# Design review: a nanobody against glucosamine--fructose-6-phosphate aminotransferase

The target was glucosamine--fructose-6-phosphate aminotransferase from a Gammaproteobacteria bacterium, possibly a single domain of it. The binder was a nanobody. Both chains are numbered sequentially from their first residue.

Target sequence: MPLIDLDLRCCADWIGRGFDAECLRDRLNGLPAGVLPLAGACTQGGLVDESARSIGMLRNWHEGGCGHVRIGVFFGEVVAGCNCNDDPVTGNVYACFDLRIDPHQARTGVTAVED

Starting design: QVQLQESGGGLVQAGGSLRLSCAASERISDSQAIGWFRQGPGKEREFAAAIIPVLDRTYYADSVKGRFTISRDNDKNTVYLQMNSLKPDDTAVYYCAARTSFRPINPGQLSYYDYWGQGTQVTVSS

Here is the predicted structure of the unmutated complex.
Amino acid sequence: MPLIDLDLRCCADWIGRGFDAECLRDRLNGLPAGVLPLAGACTQGGLVDESARSIGMLRNWHEGGCGHVRIGVFFGEVVAGCNCNDDPVTGNVYACFDLRIDPHQARTGVTAVED
Amino acid sequence: QVQLQESGGGLVQAGGSLRLSCAASERISDSQAIGWFRQGPGKEREFAAAIIPVLDRTYYADSVKGRFTISRDNDKNTVYLQMNSLKPDDTAVYYCAARTSFRPINPGQLSYYDYWGQGTQVTVSS
């Protein structure tokens, strides 16, 4: 499981098996560009543009001593223009990821959501 | 299986307003995207508007931007399309569509939507 430089352990209630939604929102919205593995979610093989990125929380849960958060990420995909104007085209992408928070690991696991 | 039912279509004079409704059999907050598409006479089905519920984020085709507003009421499990300043070119069958798969999408592309309603006719007279 790929790990990203994001520590969400302080947002989890390990005893009550819940999460502090405000903590999660603040940490996720504060992520620098390039931390989330968005390139694999591009629909046209383009470059990731995170300048207008939005992140929403779909659900969270505890399982097997770990915390889990499903997020939805909206971001731009810049497709290199093959026309003579050279202007790139920006498309919209929405993609979902599951975050895994291990109480013994500072970095967060991230996987694309399987259907 | 998500079932979608559009309502609110009809005949309206140019410059008028109409509100379409889309009732869903499943919670609309469980959908990854919900969109409105339309098919005018002799034309292909085209994008009009979409919303991503978890983000409360909306998108519009250029042809309707500023005139149409997509919104939702989670309690009634319904998505709306408010259509103002209607033109004869807006005449079409309007379809509600939903995406439940978690795989990546472009919300403005009809091919990404899993479930479709039967459509409601909107006719704008001059």

Structures and outcomes alike were computed, not measured: each mutant was judged by how a structure prediction model rated its interface against that of the design it came from.

## How the starting design sat

The nanobody leaned on target strands through CDR2 and CDR3, with Q32 of CDR1 touching target Y94. In CDR2, L55 packed on target S54, I55, F74 and Y94, while R57 hydrogen-bonded to S54 and the backbone of A52. In CDR3, I105 paired backbone to backbone with Y94, F102 packed on R70, C96 and V113, and R103 formed a salt bridge with D115.

## CDR3 along the target strands

After F102L, I105P and Y112F, the binder was predicted to hold on to the target far more loosely than the starting design did. The model settled on no reliable placement, so new contacts cannot be read. I105 had paired with the backbone of target Y94, and proline is poorly suited to such pairing, which may have contributed. The starting design stayed the working design.

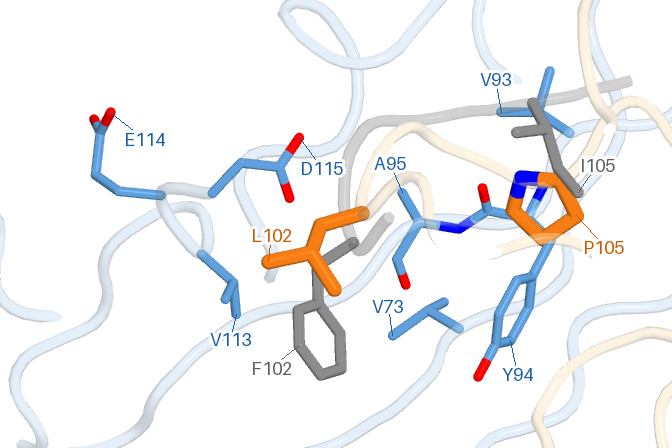
F102L and I105P in orange over the earlier gray side chains, with target residues including Y94, V113 and D115 in blue. In every panel, a dashed line is a polar contact in that particular model; the discussion ignores those that don't recur across predictions.

Here I52V, F102E and P107L together raised predicted binding by a plain margin, and all three were carried forward. F102 had packed on target R70, C96 and V113; E102 instead formed salt bridges with R59 and R70, a likely benefit of placing negative charge beside two arginines. L107 kept P107's contact with N92, added F74, and gained a backbone pairing with N92. V52 still packed on Y94. The shares of the three mutations cannot be separated.

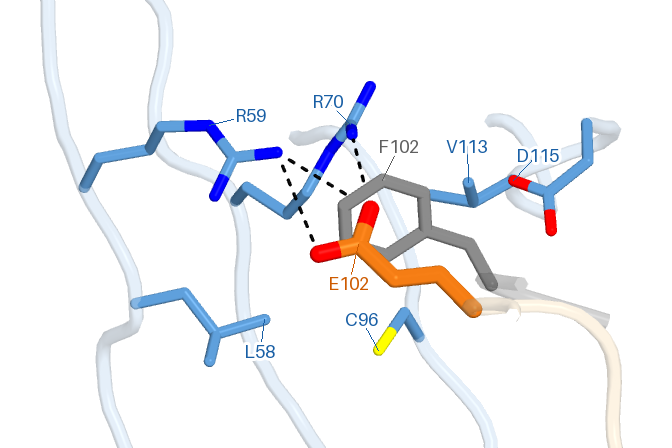
F102E beside target residues R59, R70, C96 and D115.

Change: R103G and I105V. Predicted effect on the binder's hold on the target: plainly tighter, so both mutations joined the working design. R103 had packed on target D115; G103 reached the same residue with a backbone hydrogen bond, and the binder's R99 now formed a salt bridge with it. D115's charge was therefore still answered, which may be why losing R103 was affordable. V105 kept both the packing on Y94 and the backbone pairing.

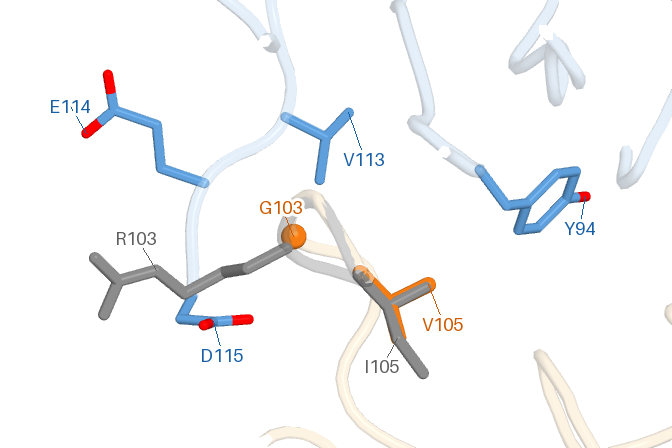
I105V and R103G beside target residues Y94, V113, E114 and D115.

## Both loops around Y94

V54T with V105P was a large loss for predicted binding, and the working design did not change. V54 had packed on target L58, and V105 had packed on and paired with Y94. No trustworthy pose emerged for either replacement. Proline's poor fit to backbone pairing is again a plausible cause, though V54T also swapped a greasy side chain for a polar one.

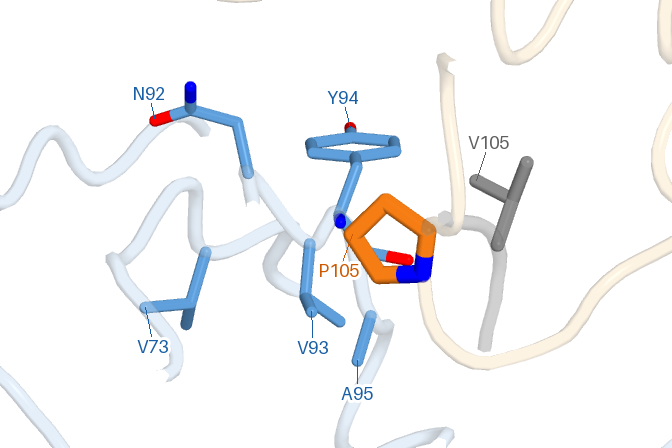
V105P laid onto the earlier design's pose, with target residues N92, V93, Y94 and A95.

Note: V52F, L55N and P104F were together expected to weaken the complex severely; none was kept. In the working design, V52 packed on target Y94, L55 on S54, I55, F74 and Y94, and P104 on A41 and A95. The mutant's own contacts could not be resolved. Polar asparagine probably suited L55's largely hydrophobic surroundings poorly, but the two added phenylalanines may have mattered as much.

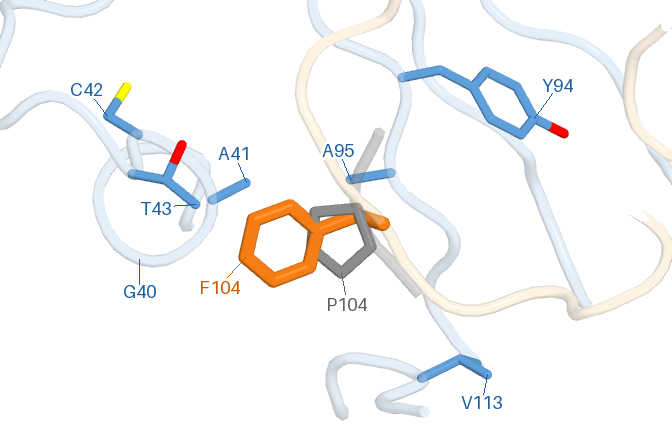
P104F beside target residues A41, T43, Y94 and A95.

## R57, E102 and the ends of the paratope

The mutant with R57V and Q109L was built from the working design. Toward the target, it was predicted to be neither stronger nor weaker, and the working design was retained. R57 had hydrogen-bonded to target S54 and the backbone of A52; V57 gave up both but still packed on F74. L109, like Q109, only grazed Q44. L55 gained contact with G56 while L107 lost Y94. Retained packing on F74 may have offset the lost polar contacts.

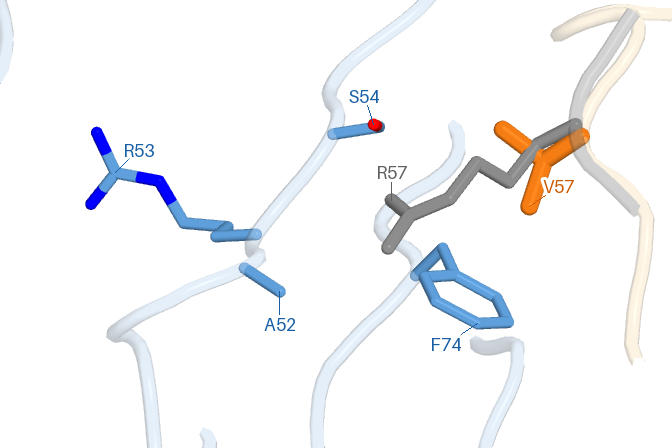
R57V beside target residues A52, R53, S54 and F74.

After E102F and L107P, the binder was predicted to hold on to the target far more loosely than the working design did, and neither mutation was kept. E102 had bridged to target R59 and R70, while L107 had packed on F74, N92 and Y94 and paired with N92's backbone. The model gave no dependable view of what replaced them. Loss of the negative charge facing two arginines is a likely factor, inseparable here from the proline.

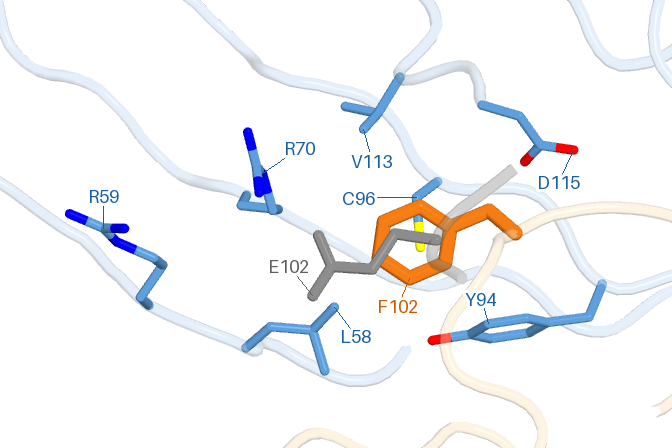
E102F beside target residues R59, R70, C96 and V113.

Here R57V, Q109L and S111G kept predicted binding about steady, and the working design stood. V57 again kept F74 but lost the hydrogen bonds to target S54 and A52, while L109 now packed on Q44. Neither S111 nor G111 held a lasting target contact. Since R57V and Q109L had already been tried without S111G, with a similar result, the glycine appeared to add little either way.

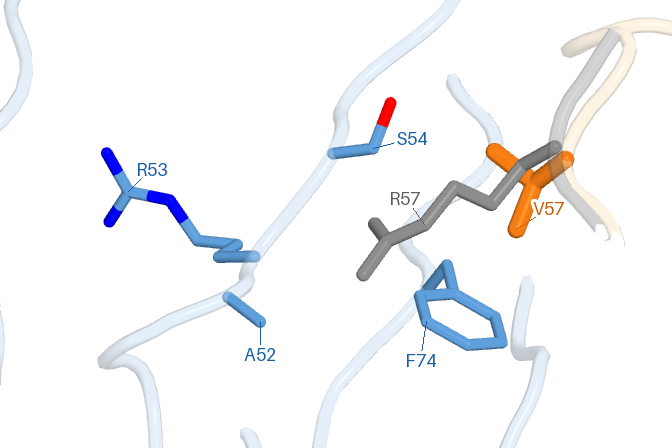
R57V, from the mutant that also carried S111G, beside target residues A52, R53, S54 and F74.

Change: R57E, R99Q and Y112H. Predicted effect on the binder's hold on the target: plainly looser, so the working design remained. E57 kept a hydrogen bond to target S54 and packing on F74 but lost the A52 backbone. Q99 lost R99's salt bridge with D115, and H112 still packed on T43. The missing charge pair at D115 may account for part of the drop.

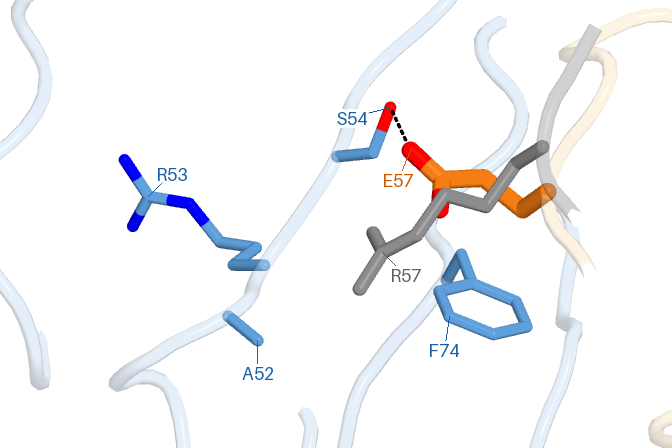
R57E beside target residues A52, R53, S54 and F74.

## L55 and its neighbors in CDR2

L55R, Y59N and P104D were together a large loss for predicted binding, and none was carried forward. L55 had packed on target S54, I55, F74 and Y94, Y59 on N92, and P104 on A41 and A95. No replacement could be placed with confidence. Putting charge where L55 and P104 had made mostly nonpolar contacts is a reasonable suspect.

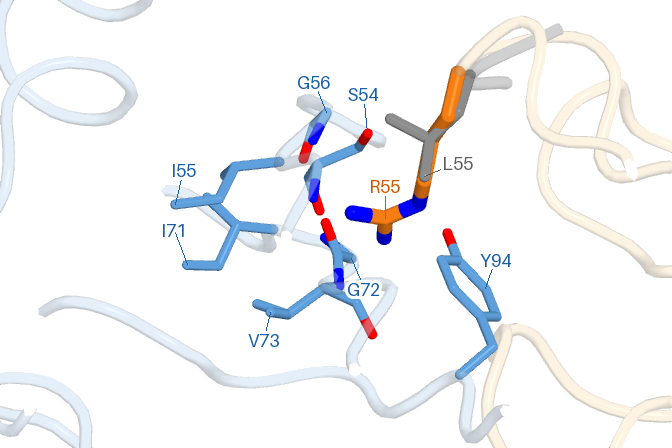
L55R laid onto the earlier design's pose, with target residues S54, I55, G56 and Y94.

Note: L55T and V105L were together expected to weaken the complex greatly, and the working design stayed in place. Before the change, L55 covered target I55 and F74 as well as S54 and Y94, and V105 packed on and paired with Y94. The mutant's pose was too uncertain to compare. Threonine is smaller and more polar than leucine, which may have thinned the packing; V105L's share is unknown.

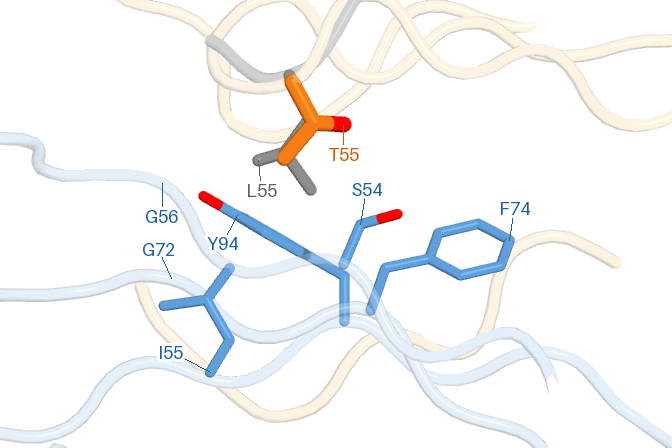
L55T laid onto the earlier design's pose, with target residues S54, I55, F74 and Y94.

The mutant with L55W, Y59S and R99Y was built from the working design. Toward the target, it was predicted to be plainly weaker, and it was set aside. W55 kept all of L55's contacts and added target G56, L58 and G72. S59 hydrogen-bonded to N92, and Y99 to D115. Elsewhere, R57 lost the A52 backbone, E102 lost R59, and N106 lost its hydrogen bond to T43. Tryptophan's bulk may have disturbed these neighbors.

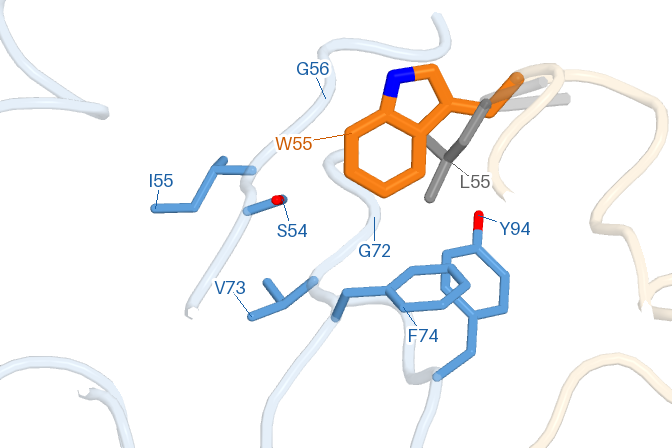
L55W with the old binder laid onto the new pose, beside target residues S54, G56, G72 and Y94.

After L55F, R57K and T58D, the binder was predicted to hold on to the target far more loosely than the working design did, which therefore remained. F55 spread over target S54, I55, G56, G72, V73, F74 and Y94, but K57 merely grazed S54, losing R57's hydrogen bonds and its packing on F74. Position 58 had no lasting target contact before or after. Wider aromatic contact apparently did not make up for the losses.

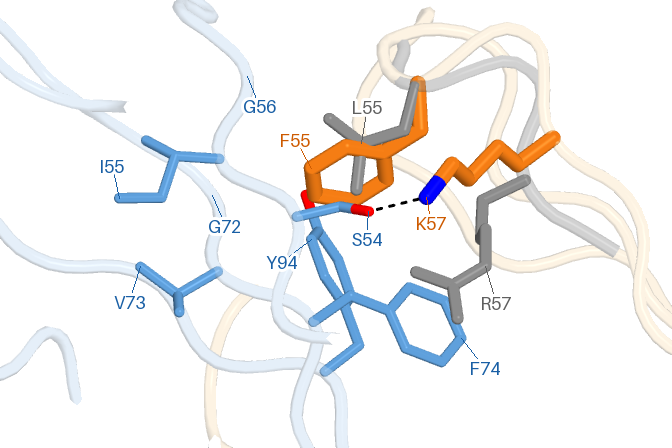
L55F and R57K beside target residues S54, I55, G72, F74 and Y94.

## E102 and V52 at either side of the site

Here Y59R and E102G lowered predicted binding by a wide margin, and neither was kept. Y59 had packed on target N92, and E102 had bridged to R59 and R70. The replacements had no reliably modelled contacts. Glycine carries no charge to offer those arginines, and Y59R added a positive one to the binder; either could have hurt.

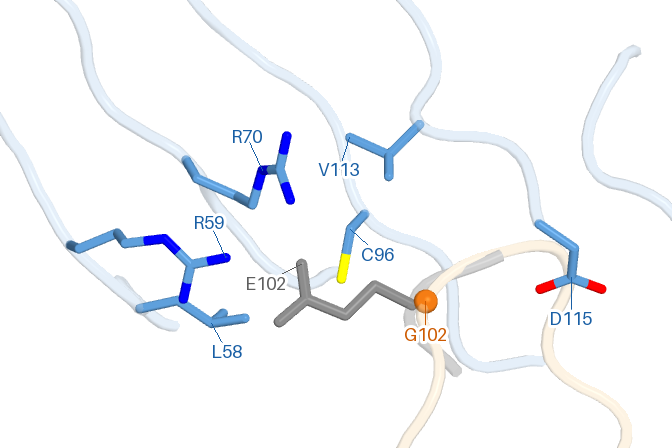
E102G laid onto the earlier design's pose, with target residues R59, R70, C96 and D115.

Change: V52Y and R57W. Predicted effect on the binder's hold on the target: much looser, leaving the working design unchanged. Y52 packed on target F74 and Y94, and W57 on S54, I55, G56, F74 and Y94. Yet R57's hydrogen bonds were gone, and L55 lost S54 and I55. Crowding by two large aromatics is possible, but the contacts alone do not explain so large a drop.

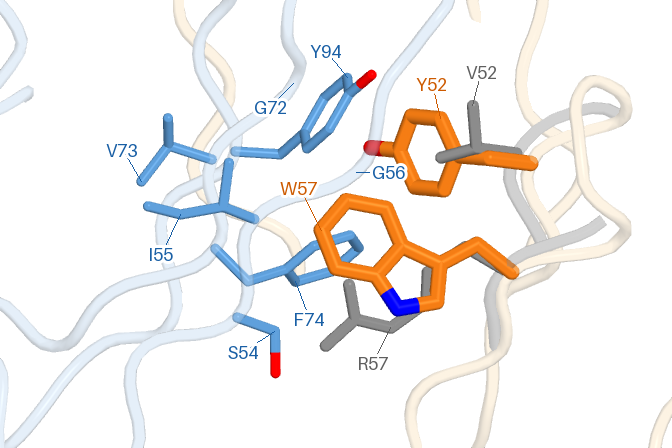
R57W and V52Y with the old binder laid onto the new pose, beside target residues S54, I55, F74 and Y94.

E102Y, P104V and Q109N were together a plain loss for predicted binding, and the working design was kept. Y102 packed on target R70, C96, V113 and D115 and made a backbone hydrogen bond to D115, but the salt bridges to R59 and R70 disappeared. V104 kept A41 and lost A95. R99 and G103 also let go of D115. Losing E102's charge is a plausible contributor.

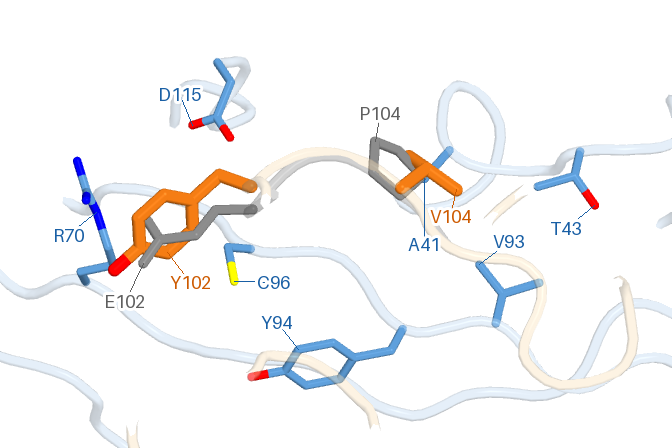
E102Y and P104V beside target residues A41, R70, C96 and D115.

## The final design

The best design overall carried I52V, F102E, R103G, I105V and P107L, and its predicted binding was far stronger than the start's.

Final design: QVQLQESGGGLVQAGGSLRLSCAASERISDSQAIGWFRQGPGKEREFAAAIVPVLDRTYYADSVKGRFTISRDNDKNTVYLQMNSLKPDDTAVYYCAARTSEGPVNLGQLSYYDYWGQGTQVTVSS

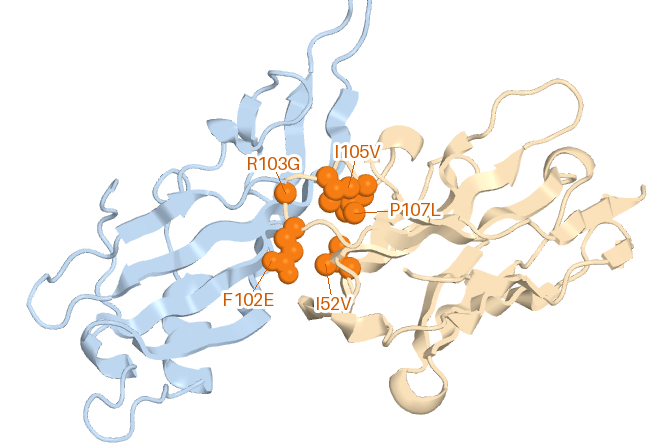
The whole final complex, target in pale blue and binder in pale orange, with side chains that differ from the start as orange spheres.

## What this target wants from a binder

The predictions favor an acidic side chain at binder position 102, facing target R59 and R70: glutamate arrived with a gain, and every mutant replacing it with phenylalanine, glycine or tyrosine lost ground, always alongside other mutations. They favor leucine at 55, over target I55, F74 and Y94. Polar or charged replacements coincided with large losses, and larger aromatics, despite wider contact, did no better.

Along CDR3, they favor valine at 105 and leucine at 107, which pair with the backbones of Y94 and N92. Proline is best avoided at both. At 104, proline remained the safest choice beside A41 and A95. A compact valine at 52 suits Y94; both aromatics tried there came with large losses.

D115 appears to want a positive partner, supplied by R99, with G103's backbone adding support. Position 57 is more forgiving: valine was tolerated alongside Q109L, but glutamate, lysine and tryptophan all appeared in weaker mutants. Because mutations were nearly always combined, these are leads for testing one change at a time, and whether any of the designs truly binds remains unknown.